Client: The target is the sulfur carrier protein ThiS from Mucispirillum: MNVKINGENHTFNDNITLENIIKELNITINSIVAEVNGQVITKEKFSNTVIKDNDVIELIKFVGGG

The starting antibody Fv, with its heavy chain (HC) and light chain (LC) each numbered sequentially, is: VH: EVQLVESGGGLVQPGGSLRLSCAASGFTFDDYFMSWVRQAPGKGLEWVSLIRDRGNRIYYADSVKGRFTISRDNSKNTLYLQMNSLRAEDTAVYYCARFGVLDGSAVFDVWGQGTLVTVSS VL: DIQMTQSPSSLSASVGDRVTITCQASQDIDTLLNWYQQKPGKAPKLLIYDAGKRFTGVPSRFSGSGSGTDFTFTISSLQPEDIATYYCQQYRNFPLTFGQGTKVEIK

A model of the two together, with the target as the first chain:
Amino acid sequence: MNVKINGENHTFNDNITLENIIKELNITINSIVAEVNGQVITKEKFSNTVIKDNDVIELIKFVGGG
Amino acid sequence: EVQLVESGGGLVQPGGSLRLSCAASGFTFDDYFMSWVRQAPGKGLEWVSLIRDRGNRIYYADSVKGRFTISRDNSKNTLYLQMNSLRAEDTAVYYCARFGVLDGSAVFDVWGQGTLVTVSS
Amino acid sequence: DIQMTQSPSSLSASVGDRVTITCQASQDIDTLLNWYQQKPGKAPKLLIYDAGKRFTGVPSRFSGSGSGTDFTFTISSLQPEDIATYYCQQYRNFPLTFGQGTKVEIK
């Protein structure tokens, strides 16, 4: 399936979760805020958020520390 | 020390234009989303616009879409707000604010002191 | 759009009083809510993030709680320097929205 992340197209297996996408991108979960289709998803819900074909994801991250 | 300093406010007639600037210092400007938040005299805070660290994603409040343009110059550590077709209801103090991530939460953690825009005949 | 409604719009209390401000979201925002303090003539500053976490350097008399649509901000013992307007702000959805503010005064 096709997913847009920070304006770039990516391809993932069906039924992938937001948590798994973040892990595949090697991103530290506590360093980001994730938005799916205009709605912010809390980190506690990353593992329960199933990504659908053509979803738009914006990952907002703090660079530098922690 | 982390600082945001706004400039460019003033008195302008309805239908006029102004360009606000926000000079950033004391942090790596390129790492942060930046935002404008305004406050009409005696009123509450209203979010205006937000721009991504690289400038490739931009958000506006409905009240300013098509009239205001947010931009940034990362080489100069400066945030801008071009305001066109100004109306009396745009009269406010305009704050520059840094939008960061704190422990997985998005926050406005640094604010400037604001610049006053007055739209009056 | 998510509307944020604060209550009360203003209050007057004595030094040492417990002060409670509520914030209601027009739809579920989980814990995606921040509280800001704005002293007269000054820029806002962050006090509480993620509904209940204190920002660095914020005195322990300030606290927040809630999730979903109903949120509470509390000053356990009001001090003279706490004269300010307090705003809640949601970041669940764009546009980002603030409550209308609660002005706190000493009587």

Consultant: Every structure and binding outcome here is a prediction from modelled complexes, not a measurement.

Client: The first candidate mutates HC D to N at position 31, Y to F at 32, R to Y at 52 and D to N at 103. Would it beat the starting design?

Consultant: Probably not; it should fall short. Neither design settles into a reliable pose, so contacts cannot explain why.

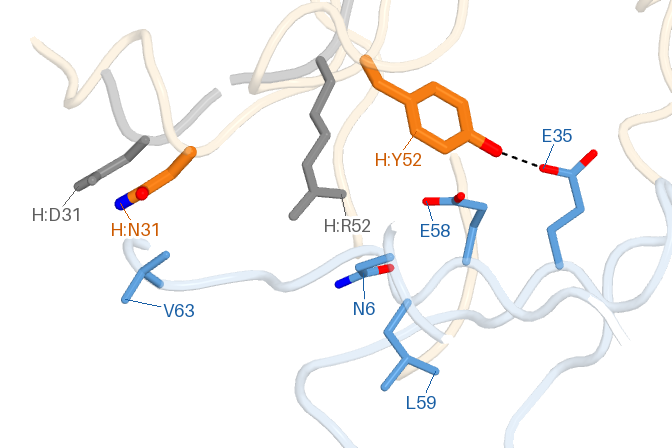
HC R to Y at 52 and D to N at 31 near target N6, E35, E58 and V63, with old side chains gray, new ones orange and target residues blue. In every panel, a dashed line is a polar contact in that particular model; only those that persist from model to model count as bonds in the text.

Client: Should HC A to L at position 106, in CDR-H3, bind worse than the start, where the alanine's contacts are uncertain?

Consultant: No, it should bind far better, and it becomes the best design so far. A clear pose emerges, with L106 against target V33, V40 and I60. Leucine probably anchors the antibody by covering a hydrophobic patch that alanine is too short to fill.

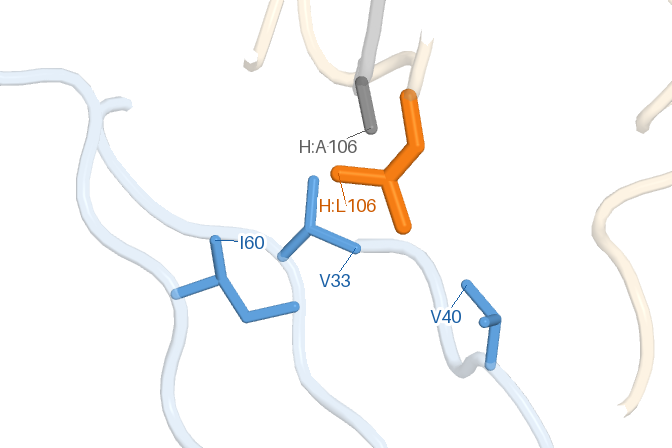
HC A to L at 106, with target V33, V40 and I60.

Client: Now HC N56 hydrogen-bonds to target N6's backbone, HC R57 pairs with E35, HC V101 touches V33 and I60, and LC R92 meets Q39 and V40. How would HC N to Y at 56, R to H at 57 and V to R at 101 fare, with LC R to E at 92?

Consultant: Likely far worse than the best design so far, with no dependable pose. Putting a charge on the hydrophobic patch and removing a salt bridge are plausible costs, though these mutations cannot be separated.

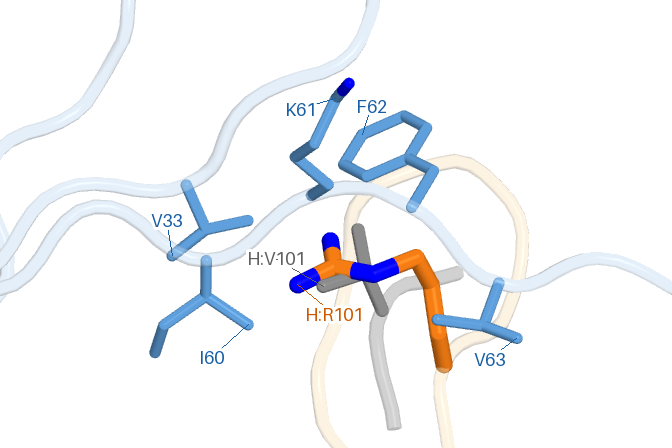
HC V to R at 101, with target V33, I60 and F62.

Client: Take HC D to S at 31 and N to D at 56, with LC D to T at 30 and F to Q at 94. The old residues respectively touch target V63, bond to N6, graze K45, and contact E35 and G38. Is affinity lost?

Consultant: Yes, a great deal is predicted to go. LC Q94 only brushes E35 and G38, HC S31 trades V63 for a faint touch on F62, and HC D56 loses its bond. HC R52 and Y59 also lose hydrogen bonds, suggesting a general loosening.

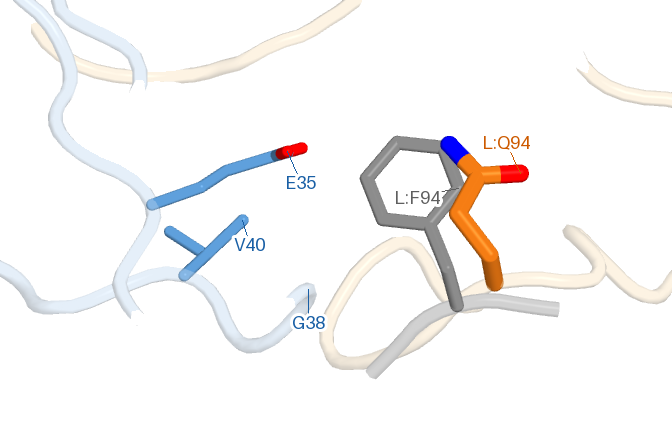
LC F to Q at 94, with target E35, G38 and V40.

Client: HC S105 skims target V33, while LC L32 and Y91 rest on V40. Is HC S to V at 105 bad news, combined with LC L to F at 32, Y to N at 91 and F to S at 94?

Consultant: Yes, predicted binding suffers badly, and the pose becomes unreliable. Reshaping both V40 contacts while removing the ring beside E35 may disrupt too much LC packing at once.

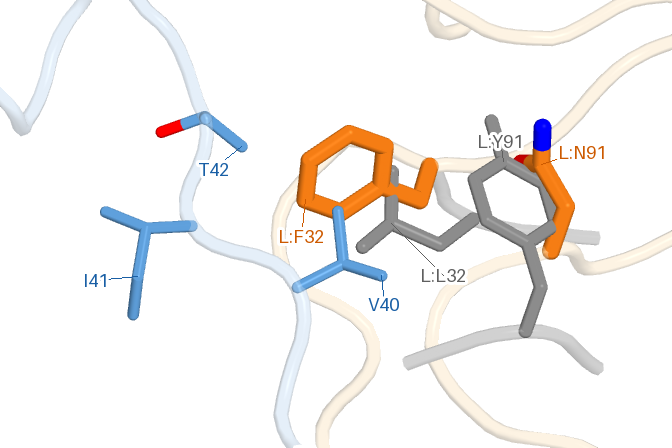
LC L to F at 32 and Y to N at 91, with target V40, I41 and T42.

Client: HC R52 and R57 form salt bridges with target E58 and E35, and LC R92 and F94 bond backbone to backbone with V40 and G38. Up, down or flat for HC R to Q at 52 and R to F at 57, plus LC R to P at 92 and F to L at 94?

Consultant: Sharply down in the prediction, with no settled pose. Both salt bridges become impossible, and proline constrains a backbone that was pairing with the target. Either could contribute.

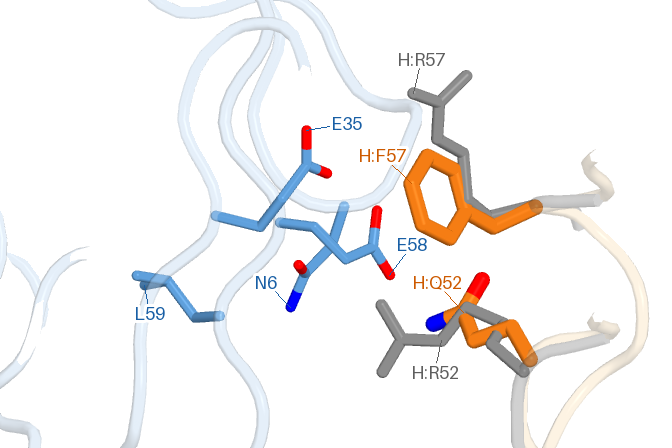
HC R to F at 57 and R to Q at 52, laid onto the earlier design's pose, with target N6, E35 and E58.

Client: Consider HC T to H at 28, R to I at 52 and L to F at 106, with LC Y to R at 91. T28 has no stable contact, R52 meets target N6 and E58, and the others sit on the hydrophobic patch. Would this beat the best design so far?

Consultant: Probably not; it should fall far short, and no clear pose forms. Arginine beside target V40 is one suspect, but this combination cannot tell us whether position 106 accepts a ring.

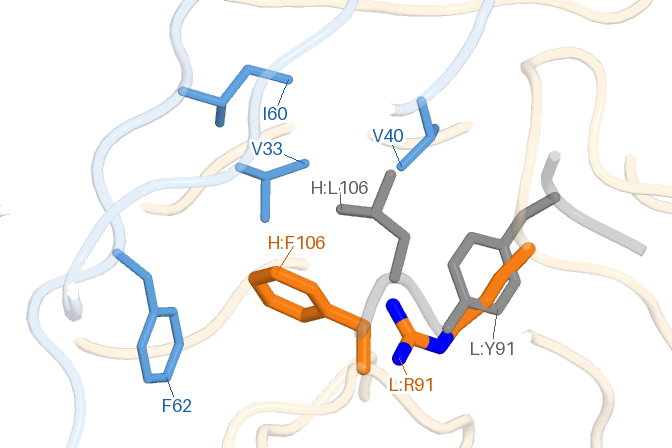
HC L to F at 106 and LC Y to R at 91, with target V33, V40, I60 and F62.

Client: LC Y91 lies against target V40, and LC N93 grazes G38 and Q39. Should Y to V at 91 with N to T at 93 bind worse?

Consultant: Yes, it is expected to. T93 settles against Q39 and HC Y32 gains contact with G64 and G65, but V91 hardly reaches V40, and the HC bonds to N6 disappear. The gains apparently don't cover the losses.

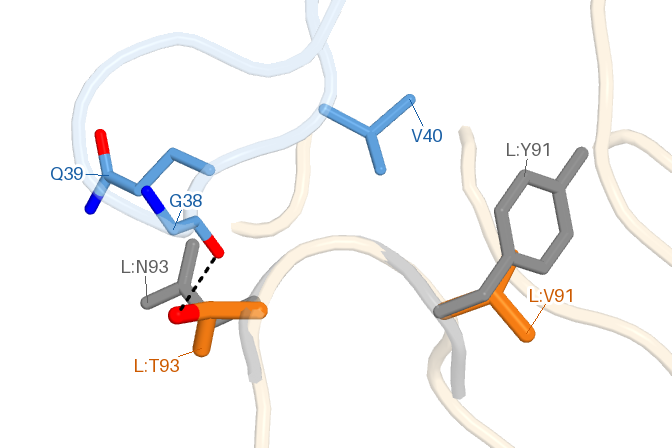
LC N to T at 93 and Y to V at 91, with target G38, Q39 and V40.

Client: HC F33 touches target I60, HC L106 covers the patch, and HC Y59 and LC F94 contact E35. How would HC F to Y at 33, Y to I at 59 and L to Y at 106 fare, with LC F to Y at 94?

Consultant: Likely better, and all four carry forward in the best design so far. HC Y106 keeps V33, V40 and I60 while adding a hydrogen bond to E35, as does LC Y94 from its own position. HC Y33 stays on I60, while HC I59 loses contact and the N6 bonds go. Tyrosine plausibly suits a hydrophobic patch bordered by a carboxylate, though no single mutation can take the credit.

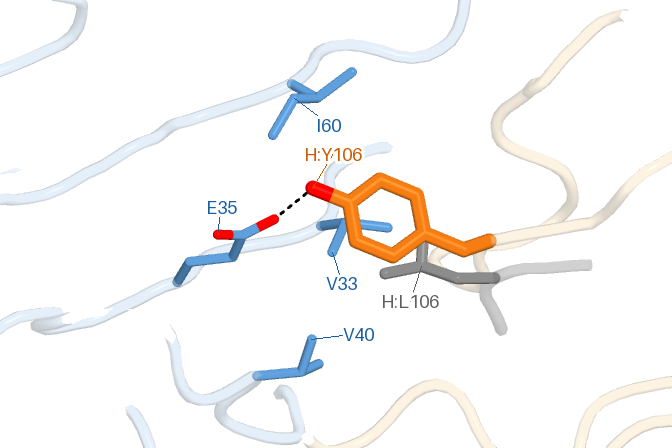
HC L to Y at 106, with target V33, E35, V40 and I60.

Client: With HC Y33 resting on target I60, does Y to D at position 33 lose affinity?

Consultant: Yes, in the model it does. Aspartate scarcely reaches I60. A short, charged side chain is probably a poor cover for isoleucine, especially near acidic target E58.

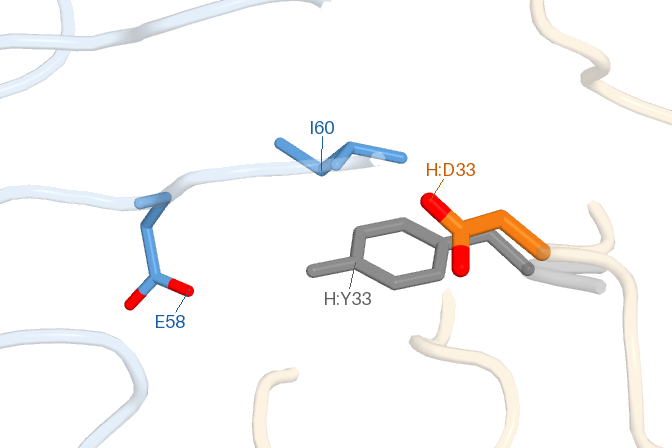
HC Y to D at 33, with target E58 and I60.

Client: LC Y94 leans on target E35 and hydrogen-bonds to it. Is Y to Q at position 94 bad news?

Consultant: Yes, modelled binding suffers. Glutamine only skims E35 and G38, and HC R57 loses a salt bridge to E58. Being able to hydrogen-bond seems insufficient without the ring's reach and packing.

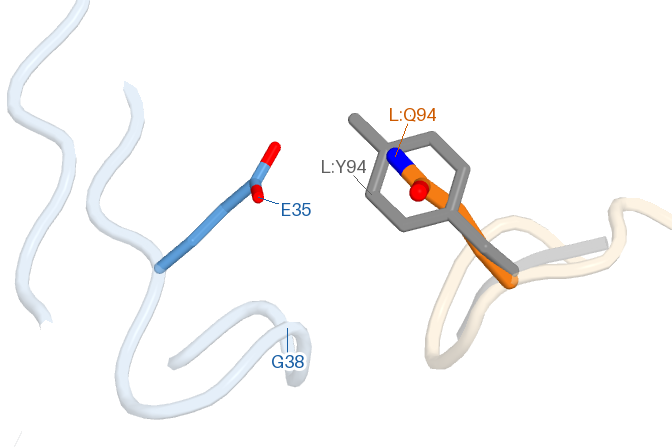
LC Y to Q at 94, with target E35 and G38.

Client: HC R52 touches target N6 and forms a salt bridge with E58. Up, down or flat for R to Q at position 52?

Consultant: Flat, by prediction, so arginine stays. Glutamine makes no lasting contact, which suggests that bridge is dispensable here. An unfavorable approach of LC R92 to target K45 also disappears, perhaps compensating.

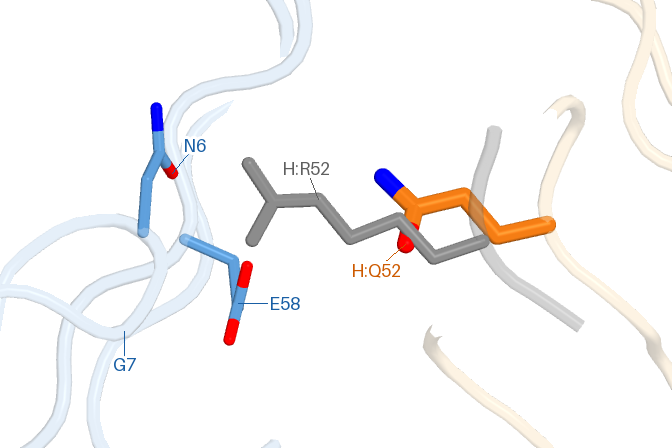
HC R to Q at 52, with target N6, G7 and E58.

Client: HC R98 has no regular contact, HC D103 grazes target N30, LC D30 meets T42 and K45, and LC Y94 bonds to E35. Would HC R to Y at 98 and D to R at 103, with LC D to N at 30 and Y to R at 94, come out ahead?

Consultant: Probably not; it should trail badly, without a trustworthy pose. Arginine beside E35 might look complementary, but this candidate gives up both the ring there and the salt bridge to K45. Which mutation matters most is unresolved.

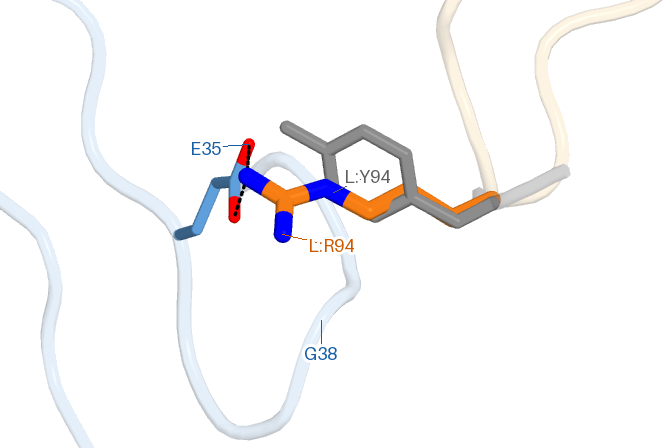
LC Y to R at 94, with target E35 and G38.

Client: HC G104 lightly touches target N30, I32 and V33. Should G to D at position 104 bind worse?

Consultant: Yes, it is predicted to. Aspartate gains a salt bridge to K43 and contact with F62, but HC V101 leaves V33 and I60, and LC D30 loses its packing on T42. The added side chain seems to shift the loop, trading hydrophobic contact for a less valuable charge pair.

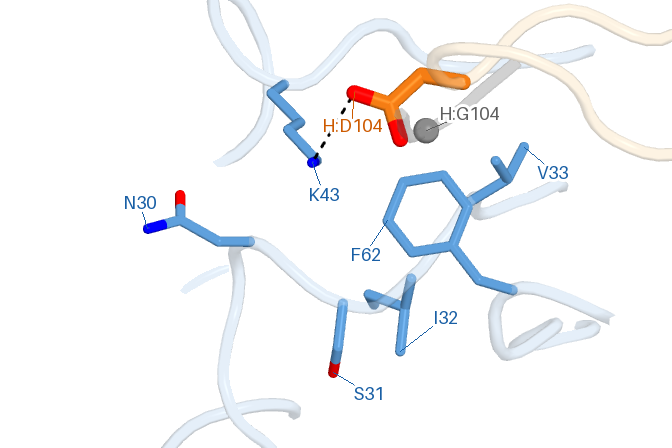
HC G to D at 104, with target N30, I32, V33, K43 and F62.

Client: LC L32 sits against target V40 and T42. How would L to M at position 32 fare?

Consultant: Likely far worse. Methionine touches the same residues, though LC D30 loses its packing on T42. A longer, more flexible side chain may fit poorly, but the contacts don't explain so large a drop.

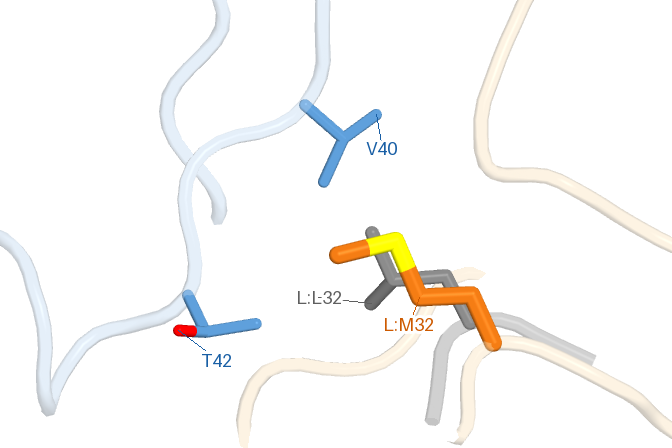
LC L to M at 32, with target V40 and T42.

Client: Does HC Y to F at 33, on target I60, lose affinity when paired with LC L to V at 32, on V40 and T42?

Consultant: No, it gains predicted affinity and becomes the best design so far. The restored HC F33 reaches both I60 and F62. LC V32 keeps only V40, but LC Y91 regains that residue and LC R92 adds a bond to its backbone. HC R57 loses E58, and HC V101 loses I60. The smaller valine may let the LC sit closer, although either mutation could drive the gain.

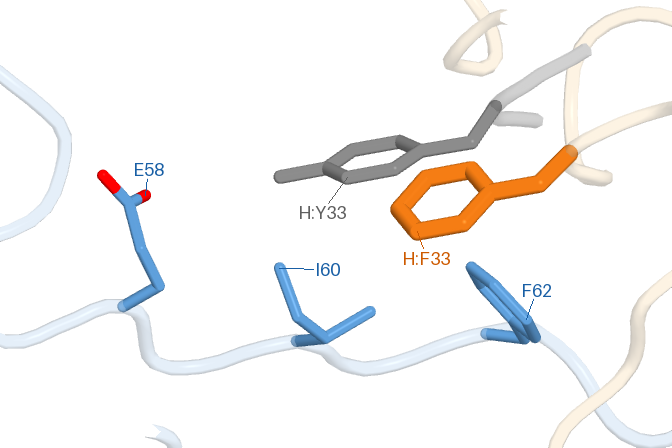
HC Y to F at 33, with target E58, I60 and F62.

Client: HC F33 now touches target I60 and F62, while HC R57, HC D103 and LC D30 form salt bridges with E35, K43 and K45. Is HC F to Y at 33, R to H at 57 and D to Y at 103, with LC D to Q at 30, bad news?

Consultant: Yes, computed binding drops steeply. LC Q30 bonds to T42, but all three salt bridges vanish and HC Y33 keeps only I60. Losing those charge pairs together is the likeliest cause.

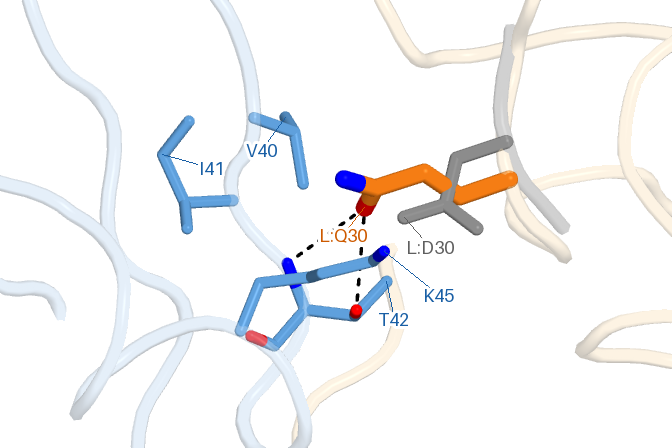
LC D to Q at 30, with target V40, T42 and K45.

Client: Which design is best overall?

Consultant: The one carrying HC Y to I at 59 and A to Y at 106, with LC L to V at 32 and F to Y at 94. It has a well-defined modelled interface and is predicted to bind far better than the start: VH: EVQLVESGGGLVQPGGSLRLSCAASGFTFDDYFMSWVRQAPGKGLEWVSLIRDRGNRIIYADSVKGRFTISRDNSKNTLYLQMNSLRAEDTAVYYCARFGVLDGSYVFDVWGQGTLVTVSS VL: DIQMTQSPSSLSASVGDRVTITCQASQDIDTVLNWYQQKPGKAPKLLIYDAGKRFTGVPSRFSGSGSGTDFTFTISSLQPEDIATYYCQQYRNYPLTFGQGTKVEIK

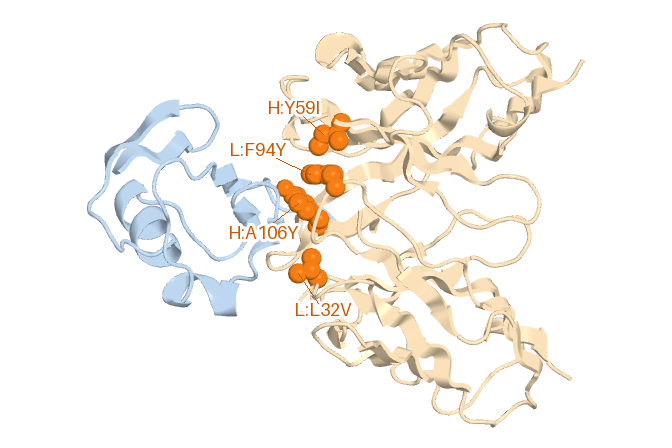
The final complex, with the target pale blue, the binder pale orange and side chains that differ from the start as orange spheres.

Client: What does this target want from a binder?

Consultant: Above all, the predictions favor covering target V33, V40 and I60 with a large side chain at HC 106: leucine, or tyrosine, which also bonds to E35. Around it, they favor an aromatic at HC 33, valine at HC 101, and a compact, branched residue at LC 32 beside LC Y91. LC 94 does better with tyrosine than glutamine, although it makes no clear contact in the final model.

At the rim, the favored design pairs HC R57 with target E35, HC D103 with K43 and LC D30 with K45, while LC R92 bonds to V40's backbone. Those residues were only changed in groups, so their individual worth is uncertain; HC R52 appears replaceable by glutamine.

The predictions argue against aspartate at HC 33 or 104, methionine at LC 32, and removing several salt bridges at once. They also suggest that a new charge pair is not worth displacing the hydrophobic packing.